Interviewer: The site mixes positively charged arginines with an aspartate, a proline and exposed backbone, so a binder must accommodate charge, nonpolar surface and hydrogen bonding together. The target is ribosomal processing cysteine protease Prp from Alicyclobacillaceae, and the binder is an antibody Fv.

The target sequence is: MIQLDVYEQAGRIRRFTVRGHAGAGPAGRDIVCAAVSALVLNAINSCEVLLGCPLAVDDDGETLVCEVPAGTRDPEGVQLLLESMVFGVKQTADAHPRHVAVRTRSV

The starting design is: VH: QVQLQQWGAGLLKPSETLSLTCAVYGGSLSGYLWSWIRQPPGKGLEWIGDINNKGSTNYNPSLKSRVTMSVDTSKNQFSLKVSSVTAADTAVYFCARDDRKIGALDVWGKGTTVTVSS VL: QSVLTQPPSASGTPGQRVSISCSGSSSNIGRNNVWWYQQLPGTAPKLLIFDNDERPSGVPDRFSGSKSGTSASLAISGLRSEDEADYYCAADDDSLVAVVFGTGTKVTVL

The two are predicted to dock like this:
Amino acid sequence: MIQLDVYEQAGRIRRFTVRGHAGAGPAGRDIVCAAVSALVLNAINSCEVLLGCPLAVDDDGETLVCEVPAGTRDPEGVQLLLESMVFGVKQTADAHPRHVAVRTRSV
Amino acid sequence: QVQLQQWGAGLLKPSETLSLTCAVYGGSLSGYLWSWIRQPPGKGLEWIGDINNKGSTNYNPSLKSRVTMSVDTSKNQFSLKVSSVTAADTAVYFCARDDRKIGALDVWGKGTTVTVSS
Amino acid sequence: QSVLTQPPSASGTPGQRVSISCSGSSSNIGRNNVWWYQQLPGTAPKLLIFDNDERPSGVPDRFSGSKSGTSASLAISGLRSEDEADYYCAADDDSLVAVVFGTGTKVTVL
Repeated sequence: MIQLDVYEQAGRIRRFTVRGHAGAGPAGRDIVCAAVSALVLNAINSCEVLLGCPLAVDDDGETLVCEVPAGTRDPEGVQLLLESMVFGVKQTADAHPRHVAVRTRSV
Repeated sequence: QVQLQQWGAGLLKPSETLSLTCAVYGGSLSGYLWSWIRQPPGKGLEWIGDINNKGSTNYNPSLKSRVTMSVDTSKNQFSLKVSSVTAADTAVYFCARDDRKIGALDVWGKGTTVTVSS
Repeated sequence: QSVLTQPPSASGTPGQRVSISCSGSSSNIGRNNVWWYQQLPGTAPKLLIFDNDERPSGVPDRFSGSKSGTSASLAISGLRSEDEADYYCAADDDSLVAVVFGTGTKVTVL
């Protein structure tokens, strides 16, 4: 199962993790993996390229960890792009509830 | 605060269709999965399947050919049918809520005993 | 059919620590989080642990969970007579696209 964990403080996304994202799976799961990958990478890359706000990303091949750096120059724009990503992954999870899970945690 | 109330016929003959309904009180169907689990007498738990508020289902592969689930959003209910029952389908059947935010079945119905006569 | 294996029983005296193992595979525990249920006699299962080691509100901290590789463990410290119950592990299985339960462990307080 692909799992997105979203870490919030006062309703704002500070960090997220994605696991189970590595490699091809069973038939049909490859399409779901591709959809989640596209949403996640689009959010990360859009923050950097469109907003000039690179995120702190660490990917060990099993778990991707992404954090919003302190002093981000456009925190509202970054927040909107990350919320858009979470919304898209939640829609994917609604359609494929045994392939994708989304969890929100308060920190 | 969320409560699940379940009902259905408790005594069946072989080859009949088992039909159970679960009503959700104090909450919405949306945002969750709604599951059926069974437990044969003196035995462990077996997951049957789940359904969301839009009617999307996942079934245990061992039962998939005989299982149908449905949802009625106007009544805040979801239902299970198991066709062609045998004595092996004798069990307590539970409905439960799967909260995908915590990834677990967190609210359970009280169970309905279903007996298939031999 | 159960895919996760648990010992059929475990026992201890009041105040002792009891551990229950749950053995799975790379398609379930190896990739997915584990949750645990307590089932008192004649009742529905109650969620005890989720996300490997998290307790829902109202579950005492003497219940703890862990996961390593394809195995998980539930520990009950300070064992009490009210802990006498059946305990089940569970996880998602990616190959089956299903929830799998453990075989169950009856805990007896001596």

Designer: Every structure and change in binding described here is a computed prediction, with no measurement behind it. HC and LC mark the binder's heavy and light chains, each numbered sequentially. Each step is made on the best design so far and compared with it.

Interviewer: HC L33 rests against target P97. Judge the HC L33Y variant: does binding drop?

Designer: Yes, it is predicted to drop, so leucine stays. The variant has no reliable modelled pose, so contacts cannot explain the loss, though the ring may be too bulky.

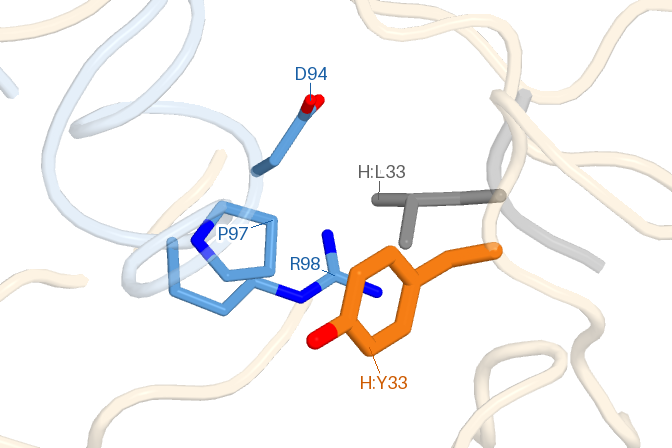
HC L33Y near target D94, P97 and R98, with the old side chain gray, the new one orange and target residues blue. Only one of the repeated predictions is pictured each time, with dashes for its possible hydrogen bonds; the discussion ignores those that don't recur across predictions.

Interviewer: HC K101, in CDR-H3, only grazes target R103. Assess whether HC K101Q damages binding.

Designer: It doesn't; predicted binding improves greatly, and the mutation is kept. Glutamine hydrogen-bonds to the backbone of target V102 and T104 and lies against target R103. It probably helps both by satisfying that strand's backbone and by removing a positive charge beside an arginine.

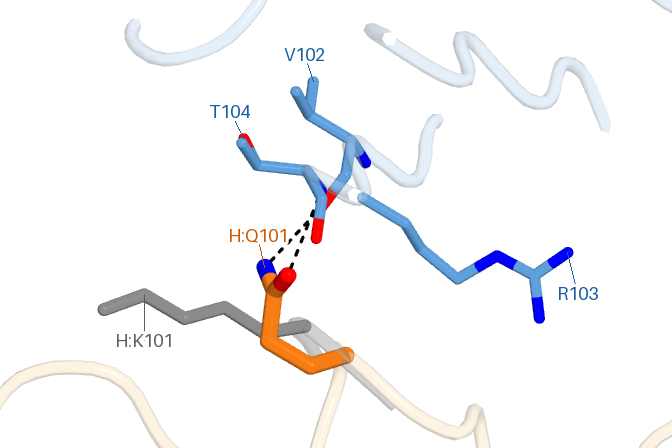
HC K101Q with target V102, R103 and T104.

Interviewer: HC S56, in CDR-H2, has only marginal contact with target D94. Is HC S56I bad news for binding?

Designer: No, the prediction is good news, and isoleucine carries forward. It settles against target P97, whose nonpolar ring likely suits a hydrocarbon neighbour.

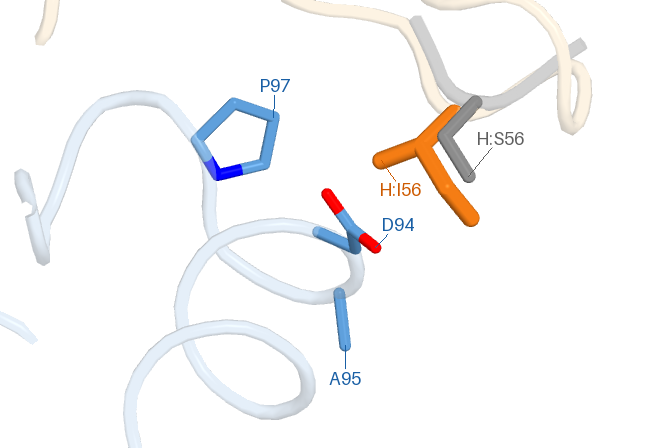
HC S56I with target D94, A95 and P97.

Interviewer: HC D50 forms a salt bridge with target R98. Judge HC D50E: does binding fall?

Designer: No, it is predicted to hold steady, and aspartate stays. Glutamate keeps the bridge, while HC N58 loses contact with target R98. The charge seems to serve at either length.

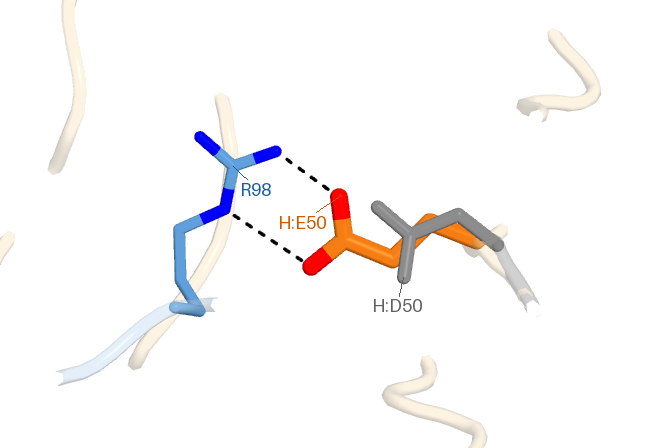
HC D50E with target R98.

Interviewer: HC D98 also pairs with target R98. Assess whether HC D98W harms binding.

Designer: It does; predicted binding suffers badly, so aspartate remains. Tryptophan hardly contacts the arginine, and LC D92 loses its contact with target M1. HC R100 trades its proximity to target R98 for a salt bridge with target D94, but that apparently cannot make up for replacing the acid with a bulky ring.

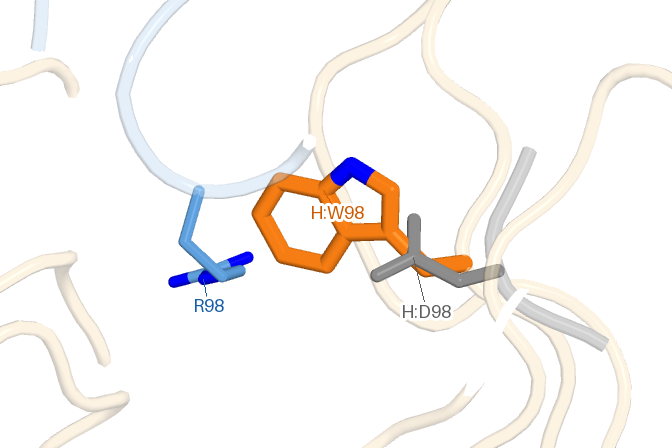
HC D98W with target R98.

Interviewer: HC N58 lies against target R98. Is HC N58Y bad news?

Designer: Neither good nor bad in the prediction, so asparagine stays. Tyrosine spreads over target P97, R98 and H99, and HC L33 reaches target R98, while LC D92 comes away from target M1. The gains and losses may cancel.

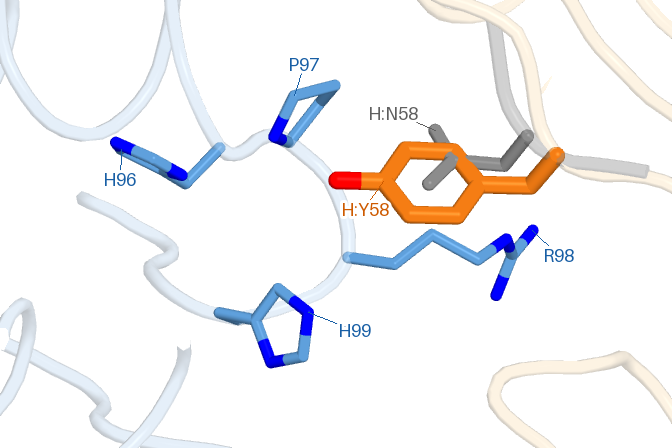
HC N58Y with target H96, P97, R98 and H99.

Interviewer: HC R100 sits close to target R98, positive beside positive. Judge HC R100W: does binding drop?

Designer: Yes, predicted binding drops steeply, and arginine is retained. No dependable pose emerges, so the cause is uncertain. Any relief from repulsion may be outweighed by the difficulty of fitting a rigid ring system here.

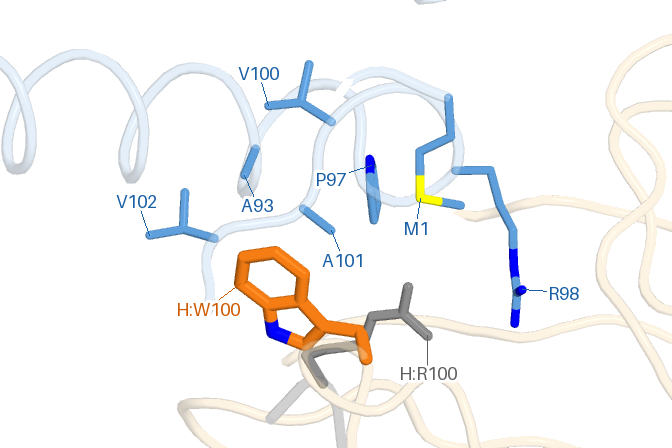
HC R100W laid onto the earlier design's pose, with target residues including M1, P97, R98 and V100.

Interviewer: HC K54 makes a salt bridge with target D94, on a helix. Assess whether HC K54R damages binding.

Designer: It doesn't; computed binding is stable, and lysine stays. Arginine leans on target D94 without the bridge, which suggests that this particular charge pair is replaceable.

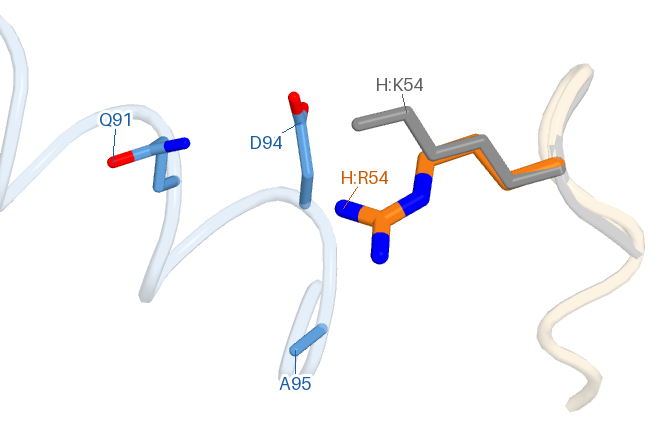
HC K54R with target Q91, D94 and A95.

Interviewer: LC D92, in CDR-L3, touches target M1 and forms a salt bridge with target R98. Is LC D92G bad news?

Designer: No, it is predicted to make little difference, and it is not carried forward. Glycine has no lasting contact with the target. Perhaps HC D50 and HC D98 already give that arginine enough countercharge.

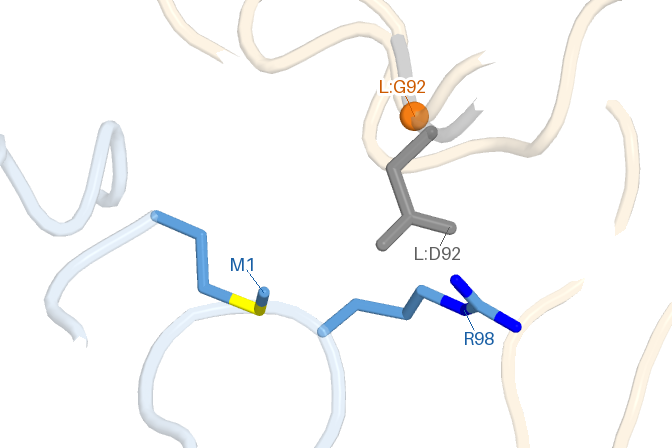
LC D92G with target M1 and R98.

Interviewer: HC G103, in CDR-H3, just brushes target R103. Judge HC G103L: does binding fall?

Designer: No, predicted binding climbs sharply, making this the best design so far. Leucine nestles against target M1, Q3, A101 and R103, and HC R100 gains a hydrogen bond to the backbone of target P97. The side chain probably fills space that glycine leaves empty, and it may steady the loop.

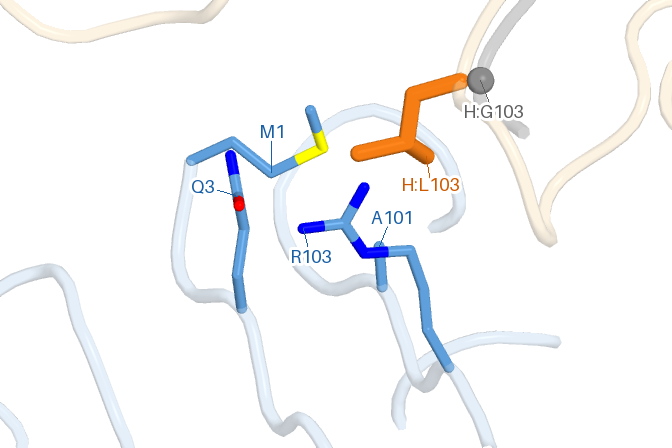
HC G103L with target M1, Q3, A101 and R103.

Interviewer: Take that leucine, with its contacts to target M1, Q3, A101 and R103. Assess whether HC L103Q hurts binding.

Designer: It does; modelled binding suffers, so leucine stays. Glutamine hydrogen-bonds to target Q3, but the broad packing disappears, along with the bond from HC R100 to target P97. This patch appears to value nonpolar coverage above a polar contact.

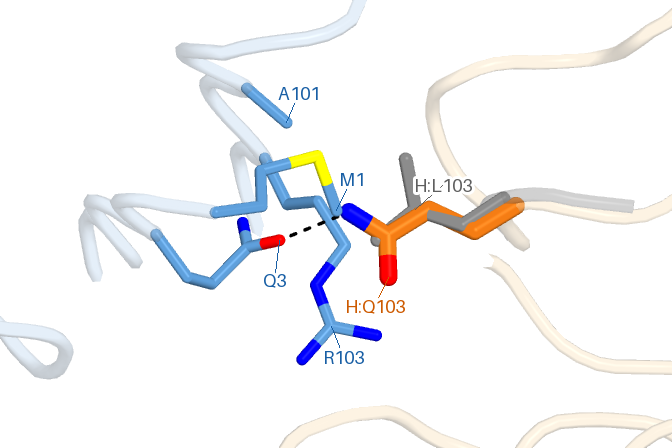
HC L103Q with target M1, Q3, A101 and R103.

Interviewer: LC V97 rests on target H99. Is LC V97H bad news?

Designer: The predicted effect is neither good nor bad, and valine remains. Histidine keeps the contact and adds a hydrogen bond to target H99, while LC N33 gains one to target R19. Such bonds may only repay the cost of taking polar groups out of water.

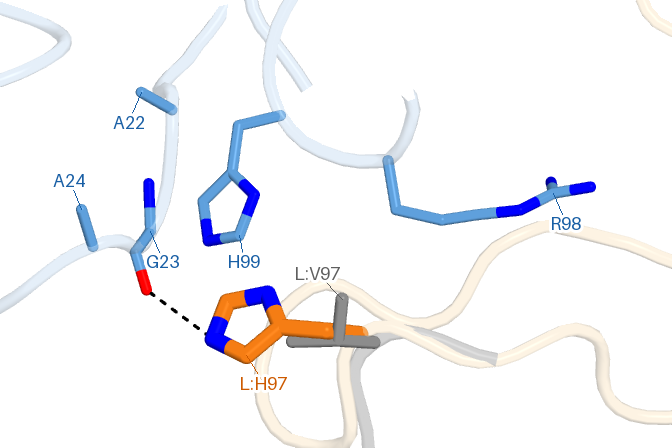
LC V97H with target A22, G23, A24, R98 and H99.

Interviewer: LC V99 scarcely reaches target R98. Judge LC V99T: does binding drop?

Designer: Yes, it drops in the prediction, so valine is retained. Threonine hydrogen-bonds to target R98, but the salt bridge from HC D98 is lost. The hydroxyl may draw the arginine away from a more valuable partner.

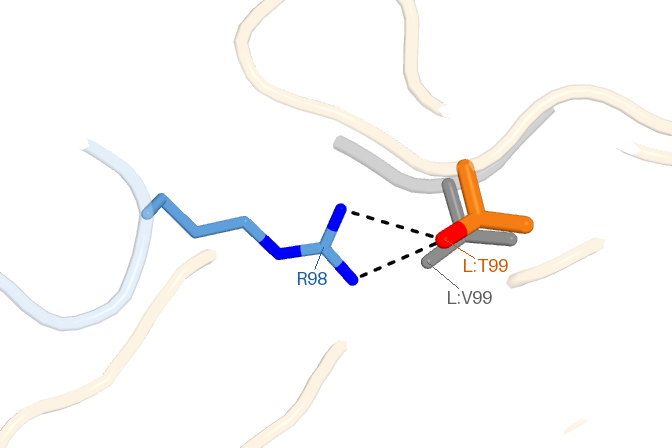
LC V99T with target R98.

Interviewer: In the best design so far, HC D98 still has its bridge to target R98. Assess whether HC D98K damages binding.

Designer: It does; predicted binding suffers severely, and aspartate stays. There is no trustworthy pose to inspect, but lysine would likely repel the arginine. Together with the tryptophan result, this points to a need for the acid.

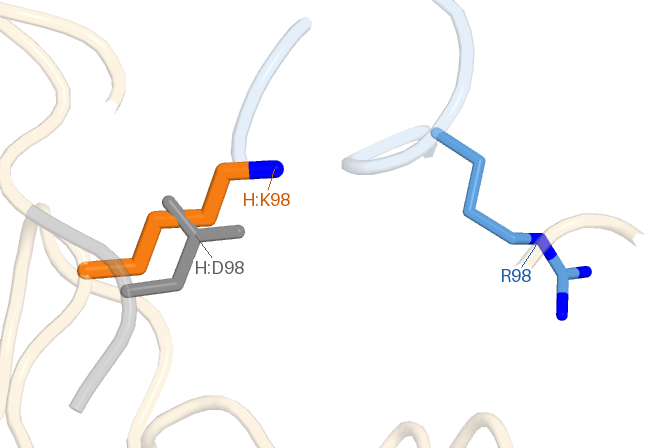
HC D98K with target R98.

Interviewer: Return to HC L33, against target P97. Is HC L33V bad news?

Designer: No, expected binding is about the same, and leucine keeps its place. Valine only skims target P97 and R98. Elsewhere, target R29 gains a salt bridge with LC D94 but also comes near the positive LC R31. A smaller aliphatic side chain seems tolerable here.

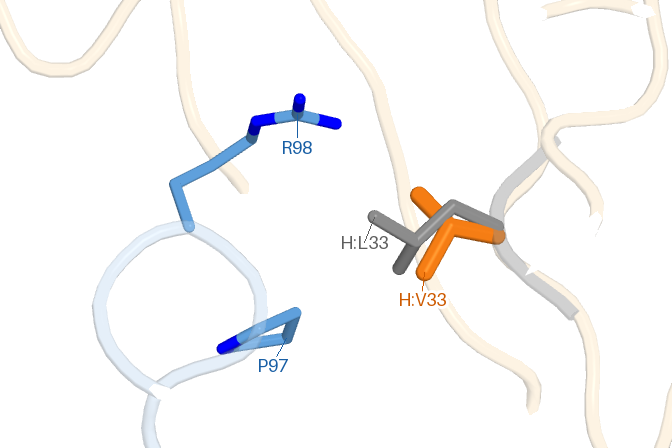
HC L33V with target P97 and R98.

Interviewer: HC Q101 bonds to the backbone of target V102 and T104 and touches target R103. Judge HC Q101F: does binding fall?

Designer: Yes, it is predicted to fall, so glutamine stays. Phenylalanine lies against target R103 and R105 but cannot make those hydrogen bonds. Since both it and lysine trail glutamine, the amide probably contributes more than a lack of charge.

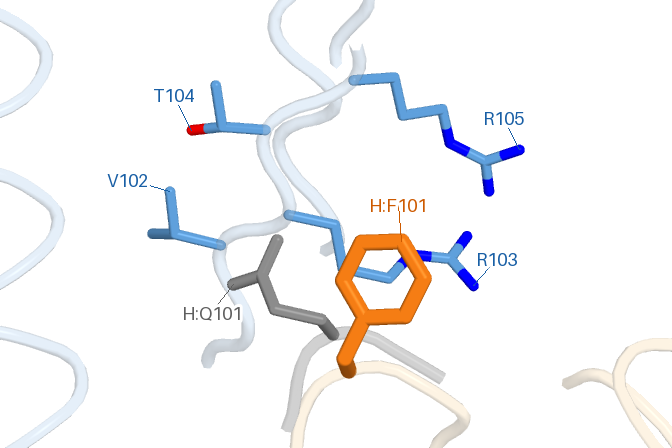
HC Q101F with target V102, R103, T104 and R105.

Interviewer: HC L33 still sits on target P97. Assess whether HC L33F harms binding.

Designer: It does; computed binding weakens, and leucine is retained. Phenylalanine still touches target P97, but HC I56 no longer does, and target D94 loses its backbone hydrogen bond with HC N52 and its salt bridge with HC K54. The ring probably pushes CDR-H2 away from the target. A size limit would also fit the tyrosine and valine results.

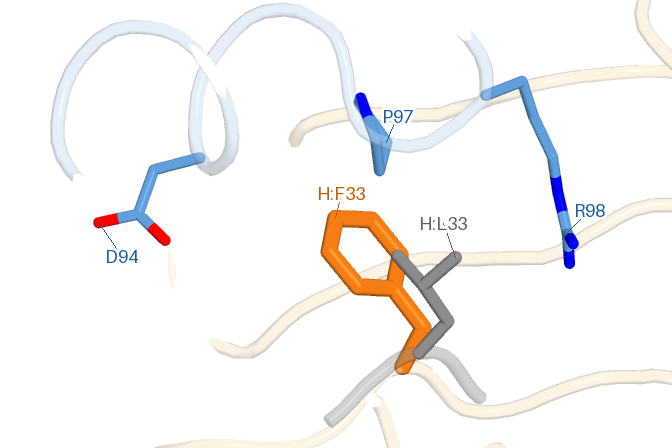
HC L33F with target D94, P97 and R98.

Interviewer: Which design ranks highest overall?

Designer: The one carrying HC S56I/K101Q/G103L, with LC unchanged. It is predicted to bind far better than the start, and its interface is modelled with confidence.

Its sequence is: VH: QVQLQQWGAGLLKPSETLSLTCAVYGGSLSGYLWSWIRQPPGKGLEWIGDINNKGITNYNPSLKSRVTMSVDTSKNQFSLKVSSVTAADTAVYFCARDDRQILALDVWGKGTTVTVSS VL: QSVLTQPPSASGTPGQRVSISCSGSSSNIGRNNVWWYQQLPGTAPKLLIFDNDERPSGVPDRFSGSKSGTSASLAISGLRSEDEADYYCAADDDSLVAVVFGTGTKVTVL

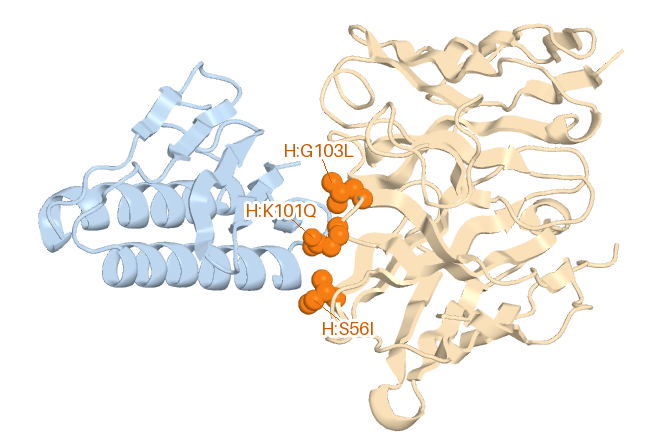
The whole final complex, with the target pale blue, the binder pale orange and the side chains of HC S56I/K101Q/G103L as orange spheres.

Interviewer: What does this target want from a binder?

Designer: The predictions favor acids around target R98: aspartate at HC 98 and either acid at HC 50, while the one at LC 92 appears dispensable. Along the target's strands, they favor glutamine at HC 101 to bond with the backbone and leucine at HC 103 to cover the patch around target A101. Target P97 is best served by aliphatic side chains, isoleucine at HC 56 and leucine or valine at HC 33.

They disfavor aromatic rings at HC 33 and HC 101, tryptophan in place of HC D98 or HC R100, and lysine at HC 98 or HC 101. They also disfavor a new hydrogen bond that costs existing packing or a key salt bridge, as with glutamine at HC 103 or threonine at LC 99.